Biochemist: The starting design is a nanobody against the bacterial flagellar protein FlbD.

Target: MIRLSRFDGSTFYLNAEHIQAVESTPDTHILLTNGQRYVVRESAEEVAAAVIRYQREVRQPWHSGLTAYRGGLDRQS

Nanobody: DVQLVESGGGLVQPGGSLRLSCAASGDISSIDMMGWYRQAPGKQRELVATIVLNRFTIYADSVKGRFTISRDNAKNTVYLQMNSLRPEDTAVYYCNAMRILPSGDELDYWGQGTLVTVSS

A model of the two together, with the target as the first chain:
């Protein structure tokens, strides 16, 4: 989920995996795969950056049991 | 380092079509988005179209329905199909690739630009 802002200042969360297209200028319009459309305050570039960050966090799943490393003399939990 | 090579610009009449190509080479595994910006004389550089994470596209409203961006992953090349060209589309078109570092910093890579002139 990525956090976006409406023009009235309210915020909402959007499933980045459902984004089909983003339209820029003058306002940012986000089109979802289900045909829904949102108008947001973030620029198209800011939306792209949020999706990229989201994808990095999802791609590296947390190991809730923590993995300890020994790399030479160092320990990492 | 990423290198971007554009081609396909030129002179075209209003209503005509052009296809731009941008081939990426070098350290391309880290690129998060790739697409096109343009700059007309006396204006700021503006987004035209880009592909994000190979998942979705961004278009400027002014080109929606006329321009189509696509990518050939095997060639690491993006294309911009420009149809129904108008004199206001006249600009230098720049290929852009962007990487967001783990720190959150954005690294942009730019081609040299290719001129598109729409004139009767």
């Amino acid at each position: 989920m990525i956090r976006l802002s409406r023009f009235d200042g309210s915020t909402f969360y959007l499933n980045a995996e459902h984004i089909q297209a983003v339209e820029s200028t003058p306002d940012t319009h986000i089109l979802l795969t289900n045909g829904q459309r949102y108008v947001v305050r973030e620029s198209a570039e800011e939306v792209a950056a949020a999706v990229i960050r989201y994808q990095r966090e999802v791609r590296q799943p947390w190991h809730s049991g923590l993995t300890a490393y020994r790399g030479g003399l160092d320990r990492q939990s | 380092d990423v290198q971007l090579v554009e081609s396909g610009g030129g002179l075209v009449q209003p209503g005509g079509s052009l296809r731009l190509s941008c081939a990426a080479s070098g350290d391309i595994s880290s690129i998060d988005m790739m697409g096109w910006y343009r700059q007309a004389p006396g204006k700021q550089r503006e987004l035209v179209a880009t592909i994000v994470l190979n998942r979705f596209t961004i278009y400027a409203d002014s080109v929606k329905g006329r321009f189509t961006i696509s990518r050939d992953n095997a060639k690491n090349t993006v294309y911009l199909q420009m149809n129904s060209l108008r004199p206001e589309d006249t600009a230098v078109y720049y290929c852009n690739a962007m990487r967001i570092l783990p720190s959150g910093d954005e690294l942009d890579y730019w081609g040299q630009g290719t001129l598109v002139t729409v004139s009767s």

How does it sit?

Structural biologist: Structures and binding effects here are all computed predictions, with nothing measured. Numbering is sequential along each chain. The binder's CDR2 pairs its backbone with target V22 and S24, while its V52, L53 and F56 cover a hydrophobic patch including target A48, V51 and I52. CDR3 follows that helix toward target R56.

Biochemist: What does D32E/E106Y do?

Structural biologist: Binder D32 touches target I52 and forms a salt bridge with R56; binder E106 grazes target A49. The variant is expected to be a weaker binder than the start, which remains our reference, the best design so far. No reliable pose emerges to explain why.

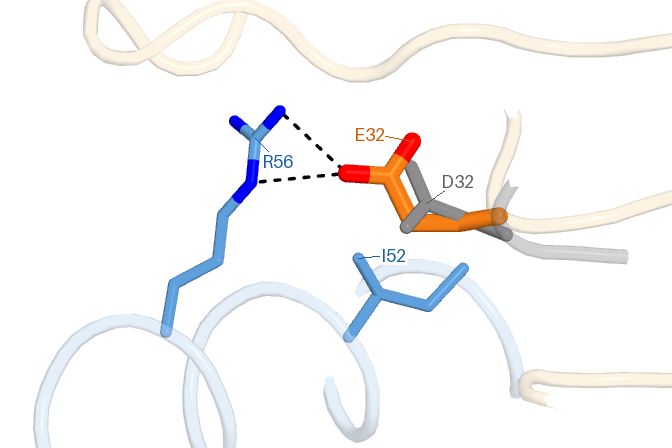
D32E beside target I52 and R56, with the old side chain gray, the new one orange and target residues blue. Dashes in these pictures mark polar contacts in a single prediction; the discussion ignores those that don't recur across predictions.

Biochemist: And R55L/F56V?

Structural biologist: Binder R55 touches target E17 and hydrogen-bonds to Q55 and the A16 backbone. Binder F56 rests against target I19, Q20, V22 and V51. A weaker binder is expected, with an uncertain pose. Lost hydrogen bonding or reduced hydrophobic bulk could be responsible.

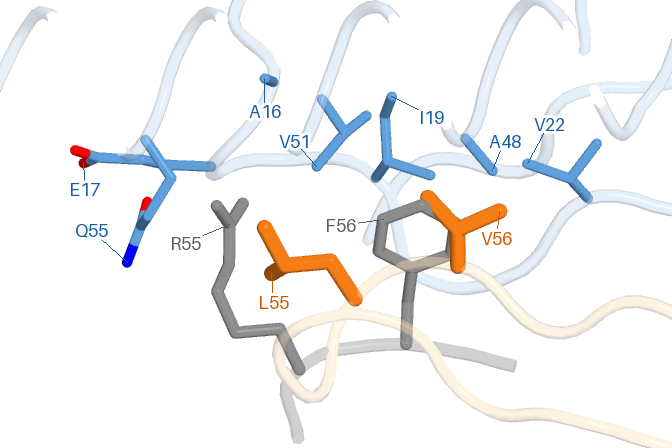
R55L/F56V with target A16, E17, I19, V22, V51 and Q55.

Biochemist: What about Y59W?

Structural biologist: Binder Y59 pairs its backbone with target V22 and S24. This variant is expected to be a stronger binder and becomes the reference. Tryptophan keeps the pairing and adds a backbone hydrogen bond to target S24, perhaps seating the strand better, although CDR3 loses contacts with target R56.

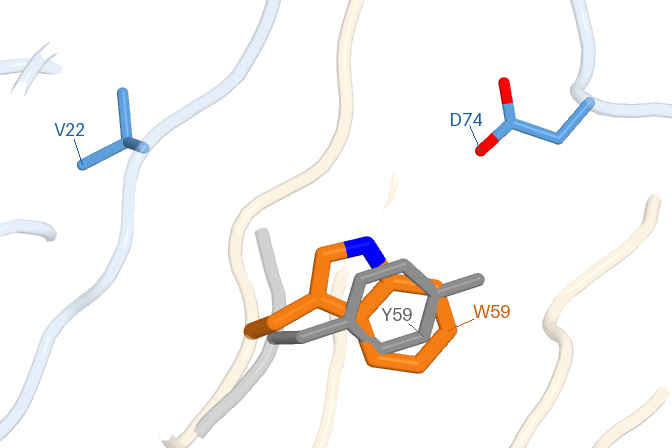
Y59W near target V22 and D74, with the old binder laid onto the new pose.

Biochemist: Adding T57L/G104D?

Structural biologist: Both binder residues make backbone hydrogen bonds, T57 to target V22 and G104 to target R53. A stronger binder is expected, so both replacements carry forward. Those bonds persist, and D104 adds packing and a salt bridge with target R53. The pose shifts, bringing binder L47 against target E45. Charge pairing plausibly helps, but neither replacement is isolated.

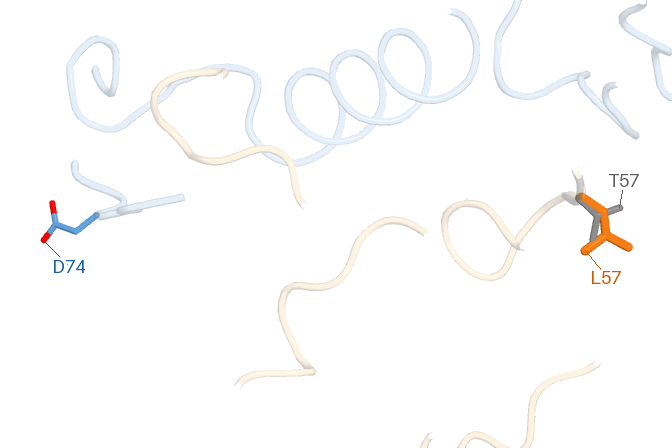
T57L with target D74.

Biochemist: How does I28V fare?

Structural biologist: Binder I28, in CDR1, has no consistent target contact. The variant is expected to bind about equally well, so the reference stands. Valine makes no steady contact either, though the pose moves and binder D61 leaves target T25.

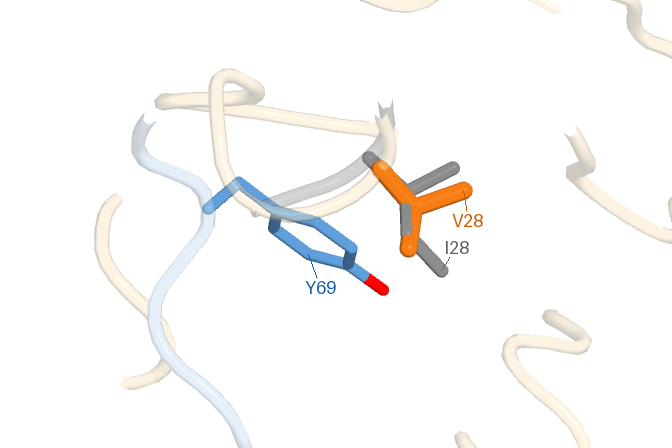
I28V near target Y69, with the old binder laid onto the new pose.

Biochemist: And next door, S29A?

Structural biologist: Binder S29 also lacks a lasting contact. Predicted binding is essentially unchanged, and serine stays. Alanine finds no partner, which probably explains the indifference.

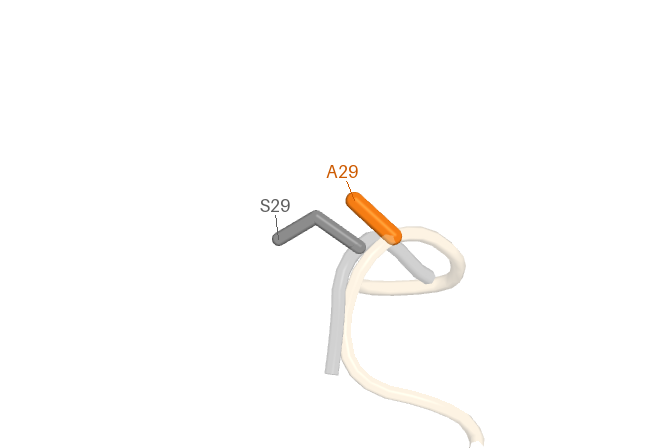
S29A, with no target residue close enough to draw.

Biochemist: What happens with M98F/L101T in CDR3?

Structural biologist: Binder M98 only brushes target I52, and in this reference the L101 backbone bonds to target R56. The pair is expected to make a stronger binder and joins the reference. F98 now lies against target I52, and T101 keeps the backbone bond. A few contacts disappear, including binder V52 with target I52. The ring may cover the helix better, though threonine could contribute too.

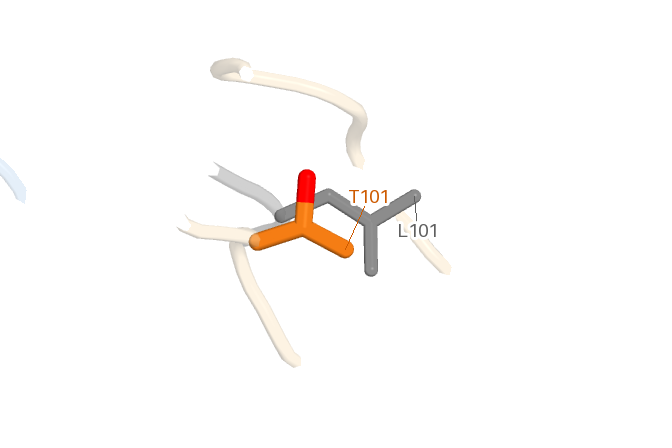
L101T, with no target residue near enough to show.

Biochemist: What about R55E/I100D?

Structural biologist: Binder R55 bonds to the target A16 backbone, and binder I100 sits against target A49, I52 and R53. This is expected to be a much weaker binder, with no dependable pose. Glutamate's side chain cannot donate that hydrogen bond, and aspartate puts charge on a largely nonpolar surface; either might be costly.

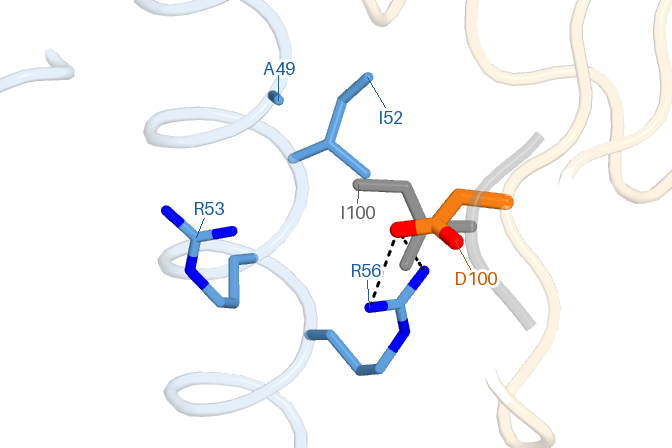
I100D with target A49, I52, R53 and R56.

Biochemist: And F56Q alone?

Structural biologist: Binder F56 covers target I19, V22 and V51. A much weaker binder is expected. Of those, glutamine retains only I19; the pose shifts, binder V52 leaves target A48, and binder R55 loses its hydrogen bond. That suggests this patch needs a hydrophobic anchor.

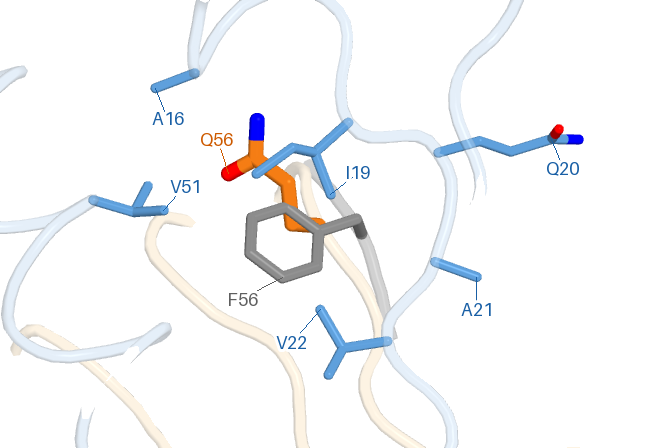
F56Q with target A16, I19, Q20, A21, V22 and V51.

Biochemist: How about D32F/R55N?

Structural biologist: Binder D32 touches target I52, while R55 bonds to the backbone of target A16. The variant is expected to be a far weaker binder. It cannot be placed reliably, so crowding by phenylalanine and asparagine's shorter reach are only possibilities.

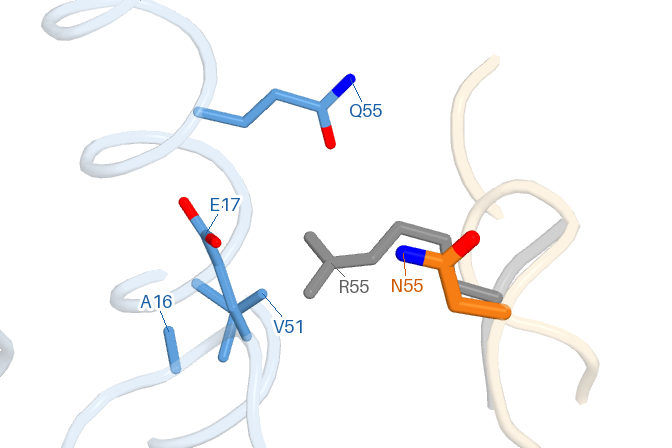
R55N near target A16, E17, V51 and Q55, with the variant laid onto the earlier design's pose.

Biochemist: What does L53S do?

Structural biologist: Binder L53 nestles against target V51, I52 and Q55. With serine, a weaker binder is expected. It hydrogen-bonds to target Q55 but gives up the packing, and binder R55 loses its bond to target A16. A polar contact apparently cannot repay the lost hydrophobic cover.

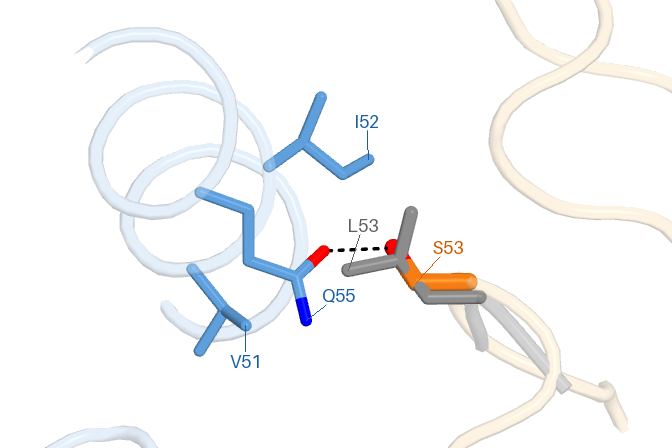
L53S with target V51, I52 and Q55.

Biochemist: And D32N?

Structural biologist: Binder D32 leans on target I52, now without its original salt bridge. A comparable binder is expected, leaving the reference unchanged. Asparagine keeps that contact, although binder L47 leaves target E45. The charge at this position seems dispensable.

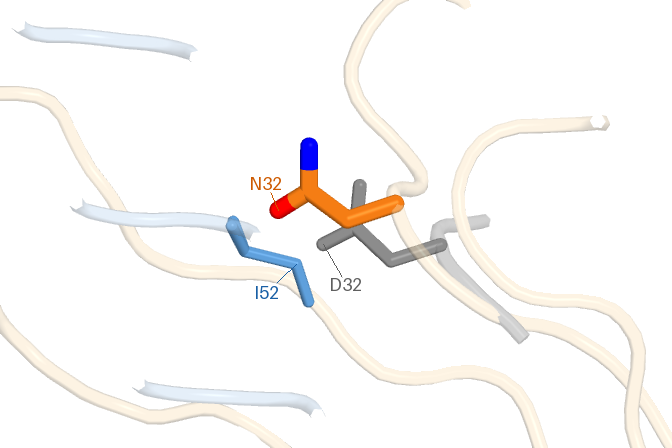
D32N with target I52.

Biochemist: What comes of V52L/D104S?

Structural biologist: Binder V52 touches target A48, and D104 forms salt bridges with target R53 and R56. This variant is expected to be a much weaker binder. Leucine moves onto target V51 and I52, while serine hydrogen-bonds to target R53. Despite gains elsewhere, binder L53 loses target V51 and binder I58 loses target A44. Disturbed packing, the missing charge or both could explain it.

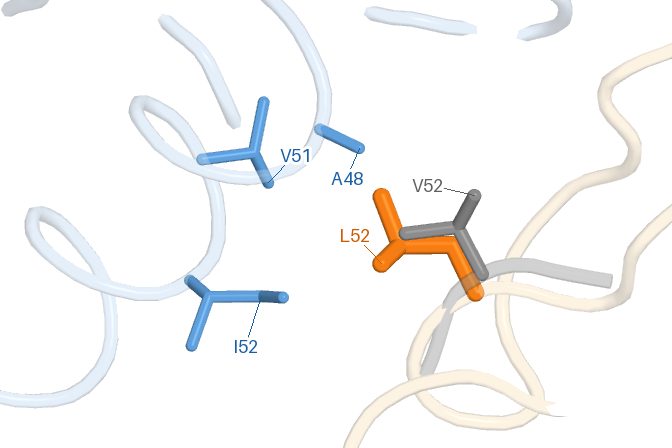
V52L with target A48, V51 and I52.

Biochemist: And R55N/W59N?

Structural biologist: Binder R55 bonds to target A16, and W59 pairs with target V22 and S24. A weaker binder is expected here. N59 preserves the pairing but lacks the extra bond to target S24, and N55 merely grazes target Q55. Each position gives up a hydrogen bond, so either may matter.

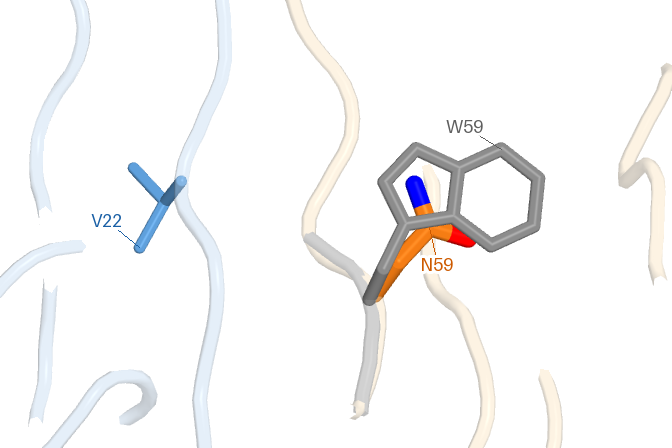
W59N with target V22.

Biochemist: How does L53V/F56L fare?

Structural biologist: Binder L53 contacts target V51, I52 and Q55; F56 contacts target I19, V22 and V51. The result is expected to be a weaker binder. L56 keeps the ring's partners and adds target A21, but V53 reaches only target I52. The shorter valine may leave the helix less well covered.

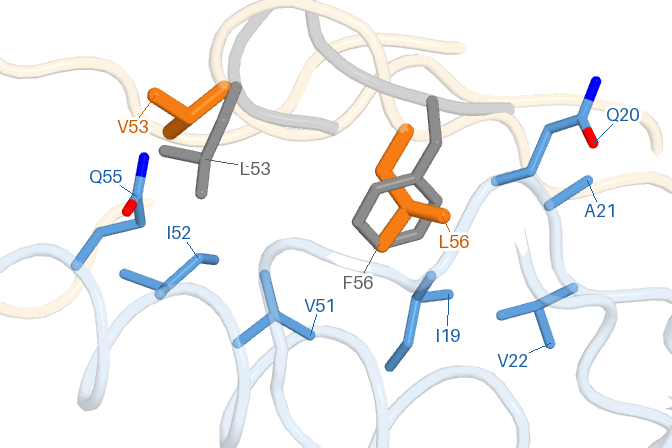
L53V/F56L with target I19, A21, V22, V51, I52 and Q55.

Biochemist: And L53I/F56I?

Structural biologist: Binder L53 and F56 start from those same contacts. This is expected to be a similar binder, so the reference holds. In a shifted pose, I53 touches target I52 and Q55, and I56 touches target I19, A21 and V51. Sufficient hydrophobic bulk can apparently substitute for an aromatic ring.

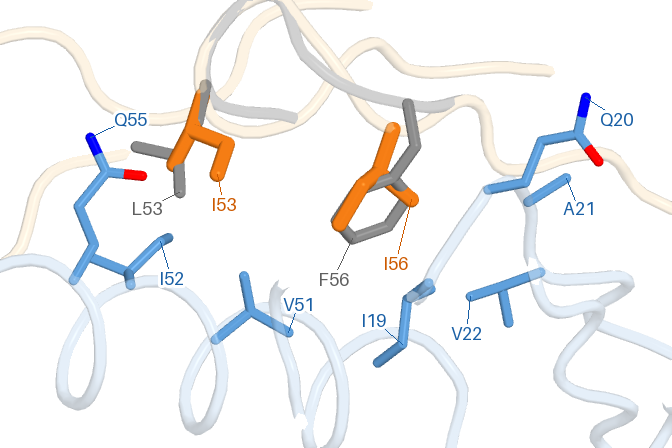
L53I/F56I with target I19, A21, V22, V51, I52 and Q55.

Biochemist: What about I100Y?

Structural biologist: Binder I100 rests on target A49, I52 and R53. Tyrosine is expected to give a much weaker binder. It keeps those partners and adds target R56, yet binder D104 and E106 both lose their salt bridges to target R53. The larger ring probably disrupts that charge pairing.

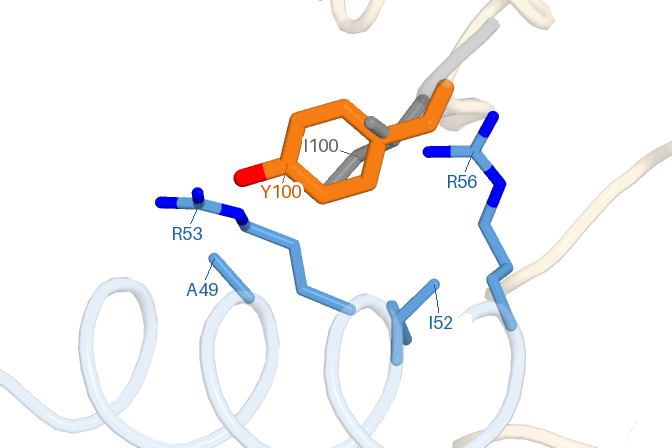
I100Y with target A49, I52, R53 and R56.

Biochemist: And V52F/I100L?

Structural biologist: Binder V52 meets target A48, and I100 meets target A49, I52 and R53. A far weaker binder is expected. No trustworthy pose shows why, though phenylalanine may be too large for valine's place against the helix.

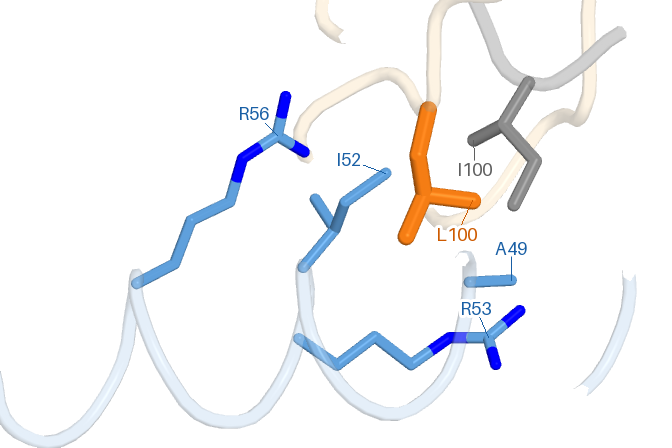
I100L with target A49, I52, R53 and R56.

Biochemist: What about V52F/L53V?

Structural biologist: These binder neighbors together cover target A48, V51, I52 and Q55. The variant is expected to be a much weaker binder, and its pose is unresolved. Crowding would fit every enlargement of binder V52, although each comes with another replacement.

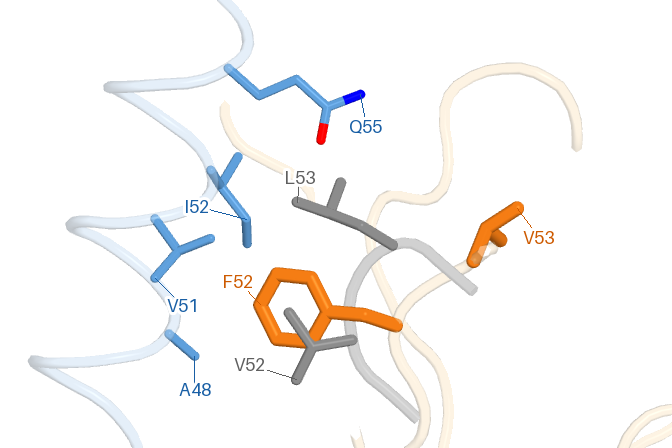
V52F/L53V near target A48, V51, I52 and Q55, with the variant laid onto the earlier design's pose.

Biochemist: Which design comes out best?

Structural biologist: The one carrying T57L/Y59W/M98F/L101T/G104D. It is expected to be a much stronger binder than the start, with moderate confidence in its modelled interface.

Its sequence: DVQLVESGGGLVQPGGSLRLSCAASGDISSIDMMGWYRQAPGKQRELVATIVLNRFLIWADSVKGRFTISRDNAKNTVYLQMNSLRPEDTAVYYCNAFRITPSDDELDYWGQGTLVTVSS

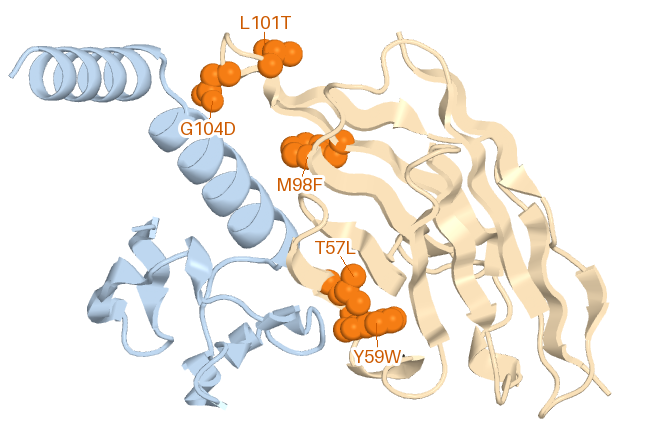
The final complex, with the target pale blue, the binder pale orange and side chains that differ from the start as orange spheres.

Biochemist: So what does this target want from a binder?

Structural biologist: The predictions favor CDR2 backbone pairing with target V22 and S24, with tryptophan at binder position 59. Beside it, they favor compact valine at binder position 52 and substantial hydrophobic side chains at 53 and 56. Binder R55 seems worth keeping for its hydrogen bond, though it is never replaced alone.

In CDR3, they favor isoleucine at 100 and, on evidence from paired replacements, phenylalanine at 98 against target I52 and acidic residues at 104 and 106 facing the target's arginines. They disfavor polar side chains at binder positions 53 and 56, extra bulk at 52, and a large ring at 100 that gains contact at the expense of neighboring salt bridges.